Designing a nanobody against an ACT domain protein

The target was an ACT domain-containing protein from Eubacteriales, and the sequence used may represent just one domain of it. The site spanned a helical face around residues 57 to 65, a neighbouring strand at 71 to 75, and nearby loops and strands.

Target sequence: MERTLRAFIPNEPEVMMRVLALLKRKGYQMSKILMEESTMEAGAWLHITFNAESPLFSGAVNTLCKVVDVSAVEEVD

Starting nanobody: QVQLQESGGGLVQAGGSLRLSCAVSGSLISILMVGWYRQAPGKQREFVASIKGDGIINYRDSVKGRFTISRDNAKNTVYLQMNSLKPEDTAVYYCNALTQSILNPDAFGLYWGQGTQVTVSS

The predicted pose of the binder on its target:
């Protein structure tokens, strides 16, 4: 029942930390976090896996979509 | 079902302009984000611009000031105005949409268009 999002962000630790802190404040329990630098452009894919005890997944997607520095969001399998 | 249709590509001289359109069709969906991407031969697809449902816009650094993304909510169409085009902008341009089902808010879809060719000659 774990689901994974990836978000495209600037490759800056401050942005990653801000995204993770926001999700933590909203009660999301994250079982896996992976930052994958893009080879073709400035930026990185931040992969976040939410455990089954997290709030509704739709809330995480909506939260990420509202972060100014997040330029893309995808669910990955 | 959700479908995306790109249009507006073509051949243009360096310094010229093109306007791409991405028409999104589908019922019982909410559009969370629309993005433009491009892929040149032998390269990975790369992000160009995106517009979110709340109006937040992001651009790839190399296109800032030259490209403008906009949206017409009445037509469910997103535009990419490309000015001051350069040969390095030559690529197939794709739009995509992140959607959320109205009937099942935990159901998301990522849909891509077929792409439109943009060729910028020197």
């Amino acid at each position: 029942m774990e689901r994974t999002l990836r978000a495209f962000i600037p490759n800056e630790p401050e942005v990653m930390m801000r995204v993770l802190a926001l999700l933590k404040r909203k009660g999301y329990q994250m079982s896996k976090i992976l930052m994958e630098e893009s080879t073709m452009e400035a930026g990185a894919w931040l992969h976040i896996t939410f455990n089954a005890e997290s709030p509704l997944f739709s809330g995480a997607v909506n939260t990420l979509c509202k972060v100014v520095d997040v330029s893309a969001v995808e669910e990955v399998d | 079902q959700v479908q995306l249709q790109e249009s507006g590509g073509g051949l243009v001289q360096a310094g010229g302009s093109l306007r791409l359109s991405c028409a999104v069709s589908g019922s019982l969906i909410s559009i969370l984000m629309v993005g433009w991407y491009r892929q040149a031969p032998g390269k990975q697809r790369e992000f160009v611009a995106s517009i979110k449902g709340d109006g937040i816009i992001n651009y790839r650094d190399s296109v800032k000031g030259r490209f403008t993304i906009s949206r017409d909510n009445a037509k469910n169409t997103v535009y990419l105005q490309m000015n001051s085009l350069k040969p390095e902008d030559t690529a197939v341009y794709y739009c995509n949409a992140l959607t959320q089902s109205i009937l099942n808010p935990d159901a998301f879809g990522l849909y891509w268009g077929q792409g439109t060719q943009v060729t910028v000659s020197s």

Numbering runs sequentially along each chain, without an antibody scheme. Every structure and binding outcome here was predicted by computer, and none was measured.

At the start, the nanobody's CDR2 hydrogen-bonded to the target's backbone between Cys65 and Ser71, while CDR3 lay against the helix and strand. Met33 in CDR1 and several framework residues added contacts. Each trial altered the working design, meaning the best one so far, and was compared with it.

The first trial combined Asp54→Asn in CDR2 with Leu98→Ile in CDR3, which made the nanobody a poorer predicted binder. Asp54 had only grazed the target's Lys66, while Leu98 had rested on its Val73. The variant could not be placed reliably, so neither the lost charge nor the altered branching could be singled out. Both substitutions were dropped.

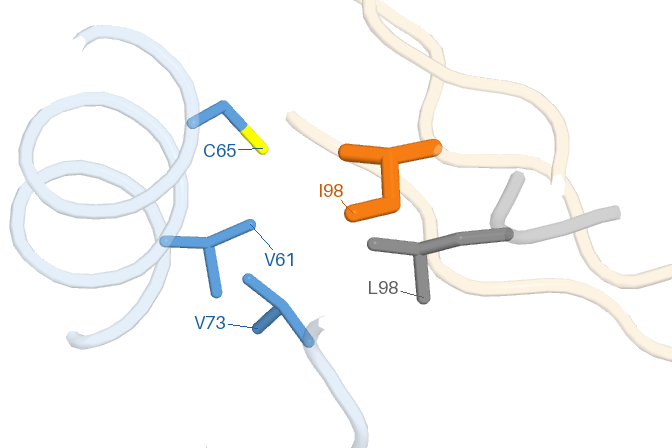
Leu98→Ile near the target's Val61, Cys65 and Val73, with the old side chain gray, the new one orange and target residues blue. In every panel, a dashed line is a polar contact in that particular model; some don't hold up in repeat predictions, and the text doesn't count them.

Ile56→His in CDR2 and Asp106→Glu in CDR3 together left the nanobody far better at binding in the model. His56 kept isoleucine's contact with the target's Val68 and added a hydrogen bond to its backbone. Asp106 had bonded only to the target's Ser58. Glutamate, one carbon longer, also formed a salt bridge with Arg3, bonded to the backbone of Phe57 and lay against Leu56. This trial alone could not divide the credit, and both substitutions entered the working design.

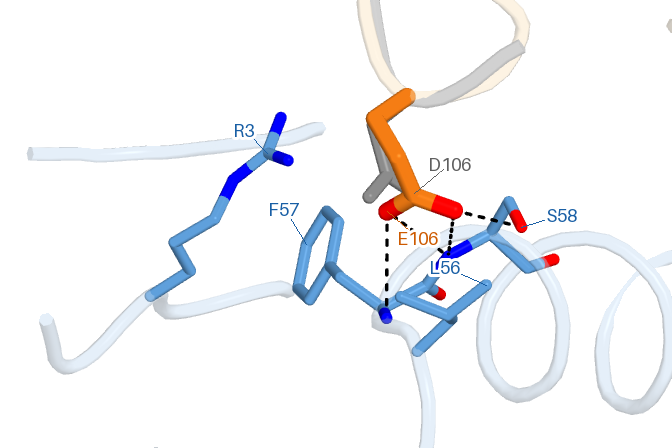
Asp106→Glu with the target's Arg3, Leu56, Phe57 and Ser58.

The Leu110→Thr variant, in CDR3, showed improved predicted binding. Both side chains sat against the target's Glu74, so the contacts did not explain the gain. A smaller, partly polar residue may simply be a better neighbour for a carboxylate. Thr110 was carried forward.

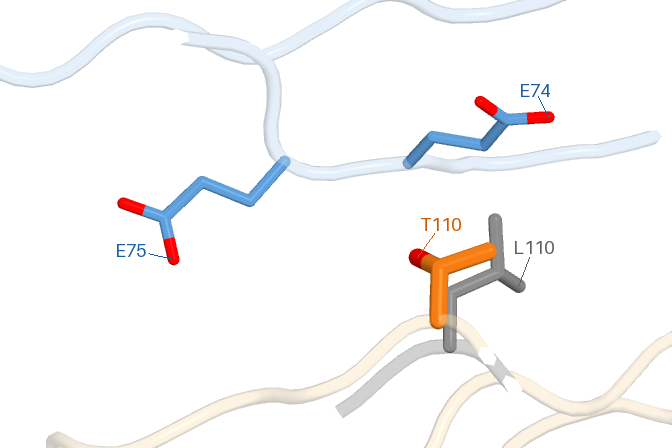
Leu110→Thr beside the target's Glu74 and Glu75.

Relative to this working design, Glu106→Asp made the nanobody a poorer binder in the prediction. Aspartate managed the salt bridge to the target's Arg3 and the backbone bonds to Phe57 and Ser58, but lost the snug fit against Leu56 and Ser58 and the bond to the serine side chain. With charge unchanged, glutamate's extra length appeared to matter, so it stayed.

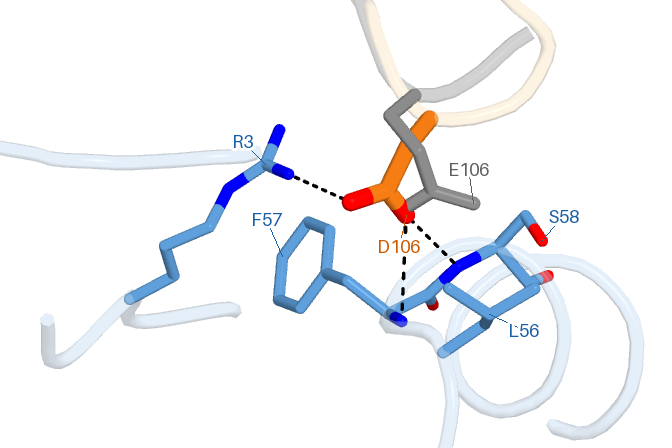
Glu106→Asp with the target's Arg3, Leu56, Phe57 and Ser58.

In the model, Glu106→Thr left the nanobody far worse at binding. Short, branched and uncharged, threonine merely brushed the target's Ser58 and reproduced none of glutamate's bonds. Hydrogen bonds from the binder's framework and CDR2 also disappeared, which suggested a wider shift in the interface. It was not kept.

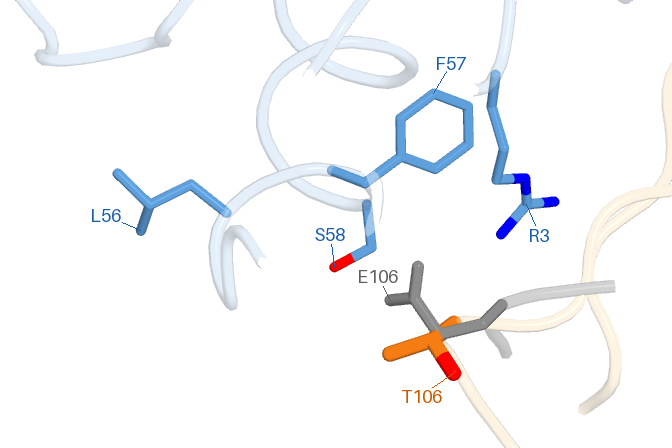
Glu106→Thr near the target's Arg3, Leu56, Phe57 and Ser58.

The Leu98→Tyr variant showed sharply reduced predicted binding. Tyrosine extended leucine's contact with the target's Val73 to Glu74 and Glu75, and hydrogen-bonded to the Glu75 backbone. Meanwhile, the binder's Thr110 lost its contact with Glu74. Accommodating the tyrosine may have disturbed CDR3 more than the new bond could repay, and Leu98 remained.

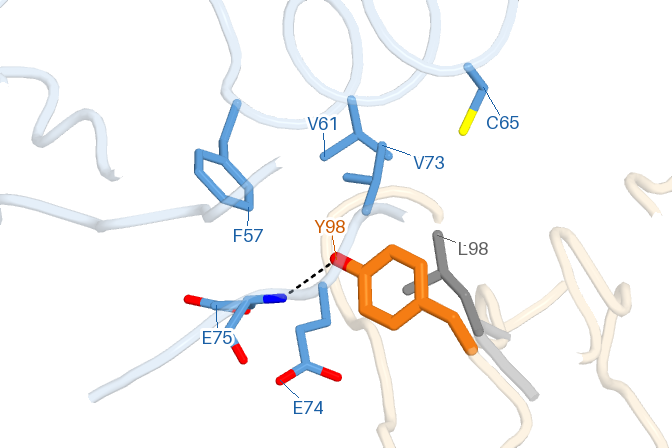
Leu98→Tyr among the target's Val61, Val73, Glu74 and Glu75.

Pairing Asn96→Thr with Glu106→Asp, both in CDR3, produced a much poorer predicted binder. Asn96 had lightly touched the target's Glu74, whereas threonine made no lasting contact. Asp106 behaved as it had alone, but the binder's Arg60 lost its salt bridge to the target's Glu41, and His56 lost its backbone bond. The fall exceeded that for aspartate alone, suggesting that Thr96 added a cost. Neither was adopted.

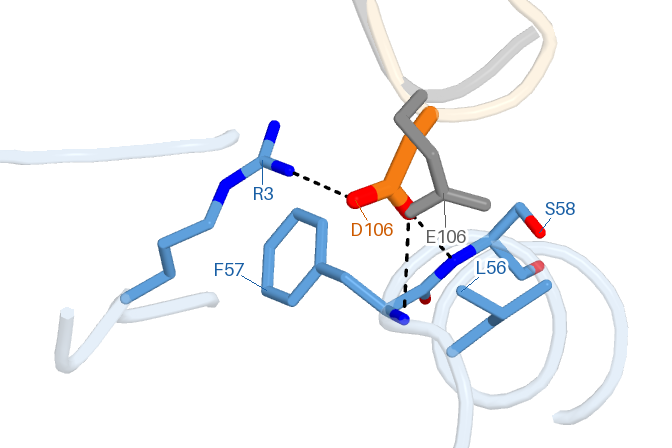
Glu106→Asp, one substitution of the pair, with the target's Arg3, Leu56, Phe57 and Ser58.

Phe108→Tyr in CDR3 appeared to leave the modelled nanobody much worse at binding. The ring still lay against the target's Phe57, Ser58 and Val61, and gained a hydrogen bond to the Ser58 backbone, while the binder's His56 lost its bond to Val68. The contacts did not readily explain so large a drop. Perhaps taking a hydroxyl out of water was costly on this largely hydrophobic patch. Phe108 was retained.

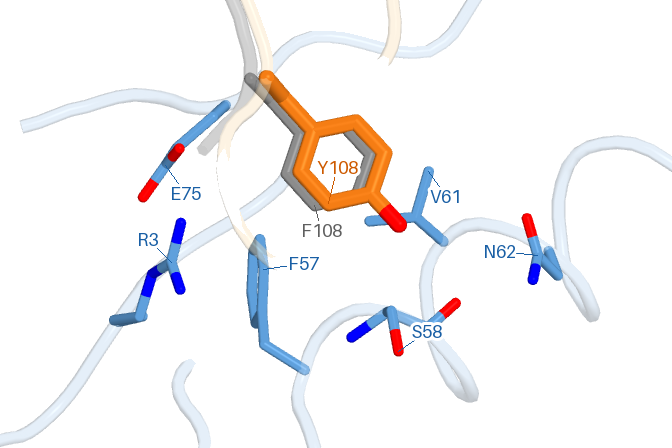
Phe108→Tyr beside the target's Phe57, Ser58, Val61 and Asn62.

The Thr110→Ala variant showed reduced binding in the model. Alanine made no steady contact where threonine had met the target's Glu74, and the binder's His56 came away from Val68. Smaller was evidently not enough at this position, which seemed to need some reach toward the strand. Threonine stayed.

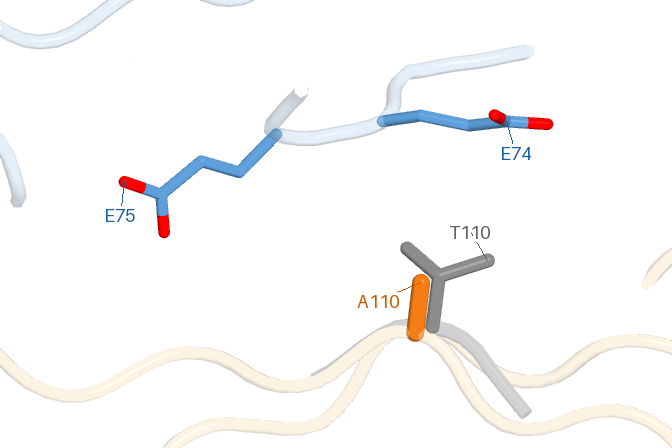
Thr110→Ala beside the target's Glu74 and Glu75.

Against the working design, Glu106→Tyr gave a far poorer predicted binder. The ring rested on the target's Pro55 and gave up all of glutamate's interactions with Arg3 and the start of the helix. The binder's Thr110 also left Glu74. A bulky, neutral ring apparently could not fit where the slender carboxylate had, and it was discarded.

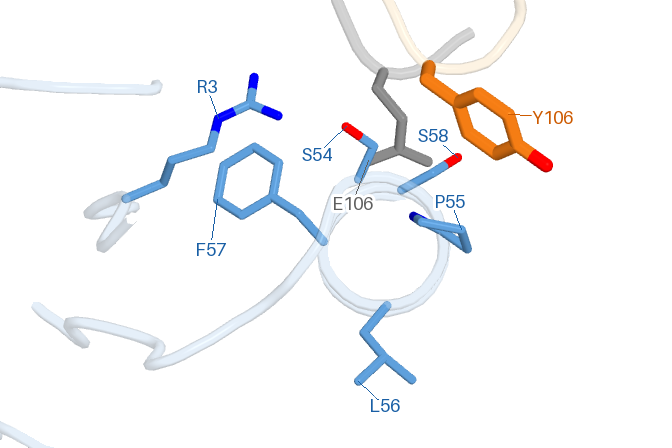
Glu106→Tyr near the target's Arg3, Pro55, Leu56, Phe57 and Ser58.

Glu106→Asp together with Thr110→Val left the nanobody far worse at binding, according to the model. Aspartate held on to the target's Phe57 and Ser58 but this time missed Arg3. Valine, shaped like threonine but lacking its hydroxyl, only skimmed Glu74 and Glu75. Since aspartate alone had cost less, the result hinted that polarity helped at position 110, although valine was never tested separately. Both were set aside.

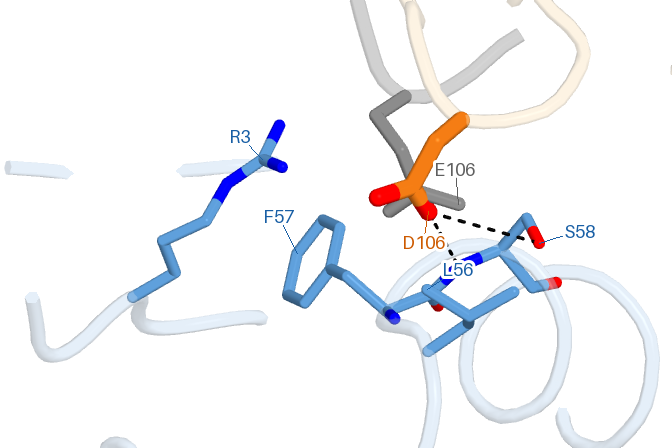
Glu106→Asp, made alongside Thr110→Val, with the target's Arg3, Leu56, Phe57 and Ser58.

The Asn58→Lys variant, in CDR2, showed weaker predicted binding. Lysine preserved the contact with the target's Ser71 but lost asparagine's hydrogen bond to the Val68 backbone, and the binder's His56 lost its own bond there too. A short amide probably matched this exposed backbone better than a long, flexible amine. Asn58 remained.

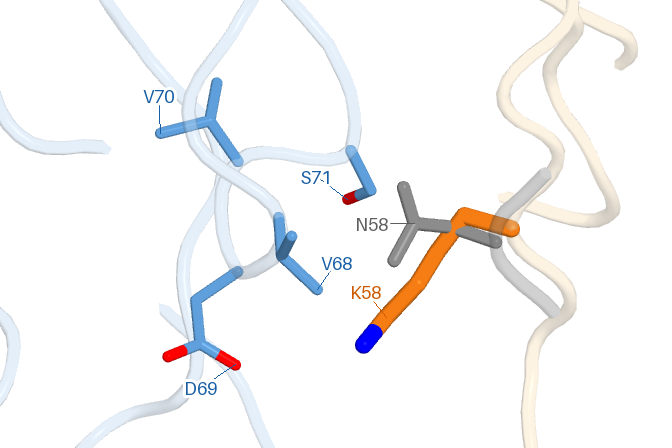
Asn58→Lys alongside the target's Val68, Asp69, Val70 and Ser71.

Glu106→Asn made the nanobody a poorer binder in the model. The amide touched the target's Phe57, and backbone-mediated bonds with Arg3 and Ser58 survived, but a neutral side chain could not form the salt bridge. It cost less than threonine or tyrosine had, plausibly because part of the hydrogen-bond network persisted. Glutamate was kept.

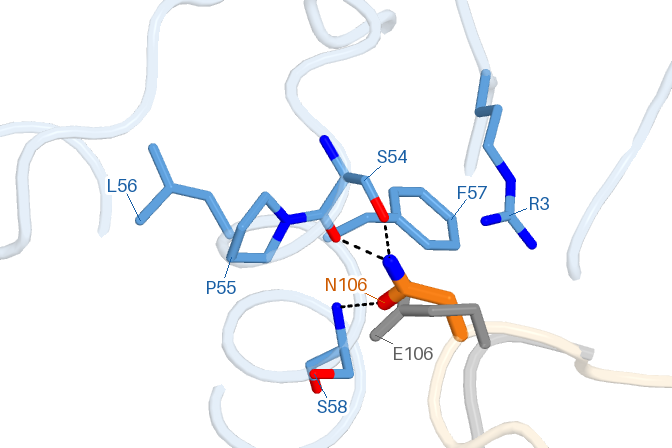
Glu106→Asn with the target's Arg3, Leu56, Phe57 and Ser58.

Reverting His56→Ile appeared to leave the nanobody no better or worse at binding in the prediction. Isoleucine gave up the hydrogen bond to the target's Val68 backbone, but still leaned on Val68 and also reached Lys66. That bond therefore seemed dispensable, and the large gain in the second trial most likely came from Glu106. The working design kept His56.

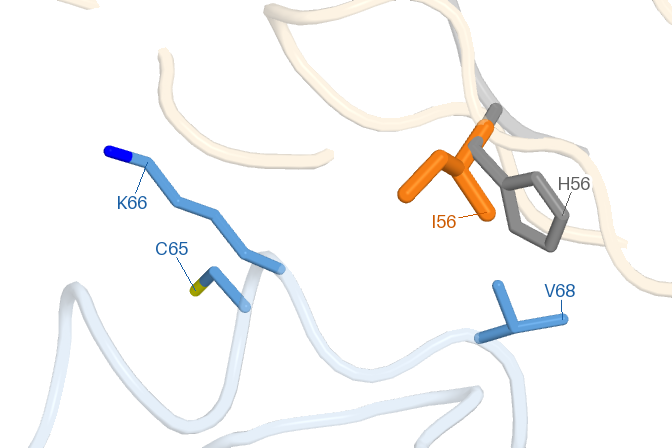
His56→Ile beside the target's Cys65, Lys66 and Val68.

The Met33→Asp variant, in CDR1, showed greatly reduced predicted binding. Methionine had covered the target's Ala72, and with aspartate the model found no dependable arrangement of the complex. A short, charged side chain would be expected to suit this nonpolar stretch of strand badly, though there were no new contacts to confirm that. Met33 stayed.

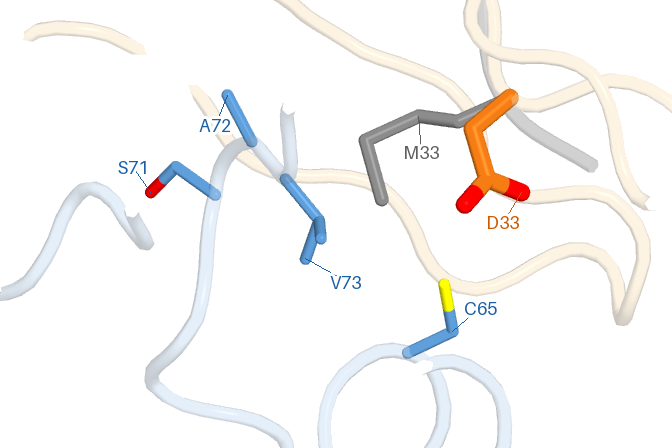
Met33→Asp, laid onto the earlier design's pose, near the target's Cys65, Ser71, Ala72 and Val73.

Combining Leu98→Ile with Thr110→Ala gave a far poorer predicted binder than the working design. The original residues had met the target's Val73 and Glu74 respectively, but the variant's position on the target was uncertain. Ala110 alone had been less damaging, and both variants containing Ile98 had lacked a reliable placement. That cast suspicion on isoleucine's branching close to the backbone, without isolating it. Neither substitution was retained.

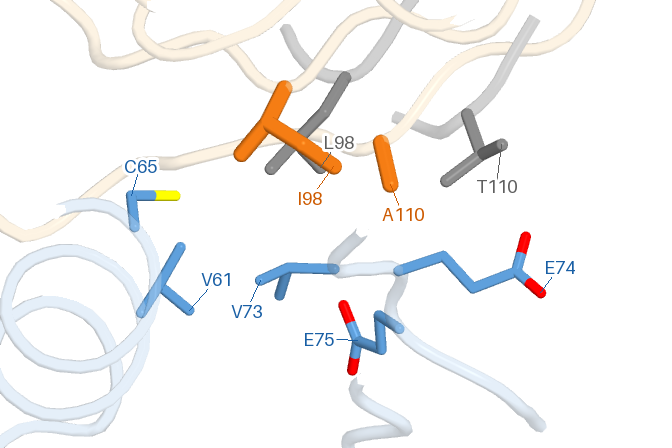
Leu98→Ile and Thr110→Ala near the target's Val61, Cys65, Val73, Glu74 and Glu75.

In the model, Phe108→Trp left the nanobody much worse at binding. The larger ring still met the target's Phe57 and Val61, but exchanged Ser58 for Glu75. Hydrogen bonds from the binder's Gln44, Phe47 and His56 vanished, as though the extra bulk had nudged the whole nanobody. Like tyrosine, tryptophan added size and a polar group, and it too was dropped.

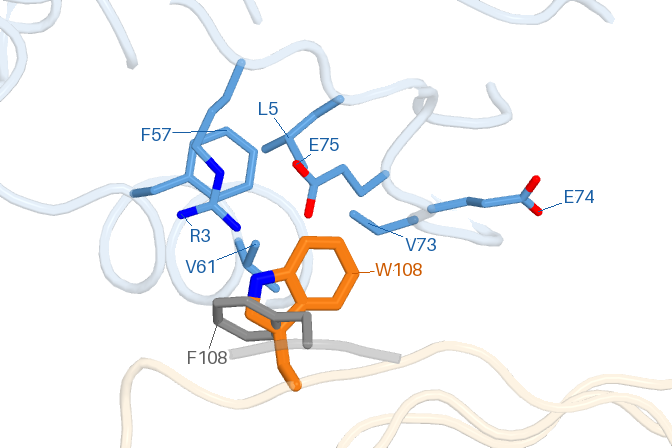
Phe108→Trp among the target's Phe57, Val61, Val73 and Glu75.

The Leu98→Phe variant showed improved predicted binding. Where leucine had rested on the target's Val73, phenylalanine also reached Val61 and Glu74, linking the helix and the strand. The binder's Phe47 lost a backbone bond to Glu41, but Thr110 stayed on Glu74. Tyrosine differs only by its hydroxyl, so that group, rather than the ring, was the likely source of its earlier penalty. Phe98 joined the working design.

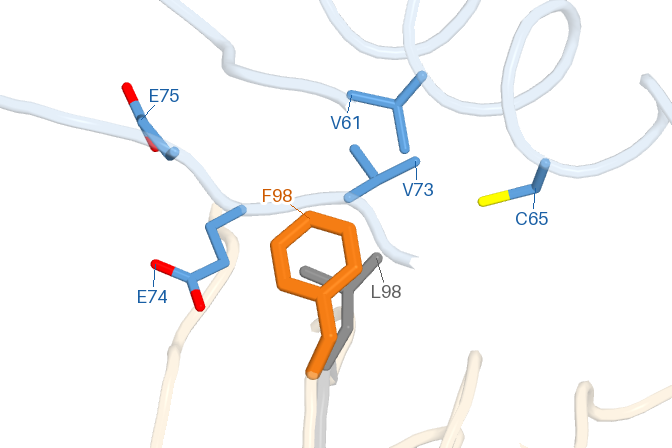
Leu98→Phe among the target's Val61, Cys65, Val73 and Glu74.

This was the best design overall, carrying Ile56→His, Leu98→Phe, Asp106→Glu and Leu110→Thr. It was predicted to bind far better than the starting nanobody, with a confidently modelled interface.

Final nanobody: QVQLQESGGGLVQAGGSLRLSCAVSGSLISILMVGWYRQAPGKQREFVASIKGDGHINYRDSVKGRFTISRDNAKNTVYLQMNSLKPEDTAVYYCNAFTQSILNPEAFGTYWGQGTQVTVSS

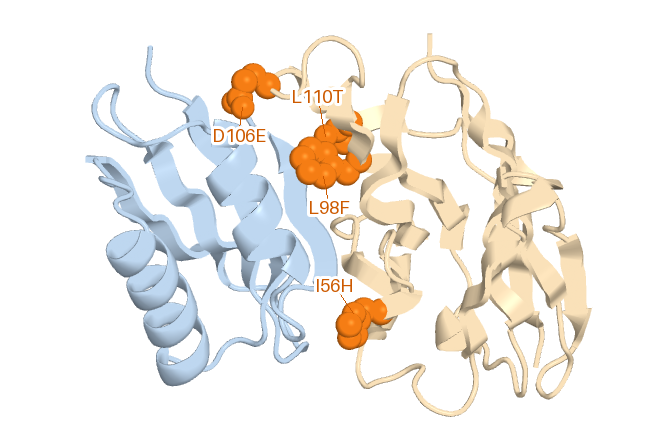
The final complex, with the target pale blue, the binder pale orange and the side chains that differ from the start as orange spheres.

For this target, the predictions favored a hydrophobic centre with well-fitted polar contacts around it. The centre called for phenylalanine at binder position 108, against the target's Phe57 and Val61, and at 98, between Val61 and Val73, with Met33 covering Ala72 and Val73. At 106 they favored glutamate, long enough to pair with the target's Arg3 while fitting against Leu56 and Ser58. At 110, small, polar threonine suited the target's Glu74. In CDR2, Asn58 was preferred to lysine for bonding to the target's backbone, while position 56 accepted histidine or isoleucine. Ser50, Lys52 and the framework's Phe47 and Arg60 also contacted the target, but were never varied.

The predictions argued against tyrosine at either central position, tryptophan at 108, aspartate at 33, shorter or neutral residues at 106, alanine at 110 and, less certainly, isoleucine at 98. An added hydrogen bond was no guarantee of better predicted binding, and the size and polarity of each side chain seemed to count for more.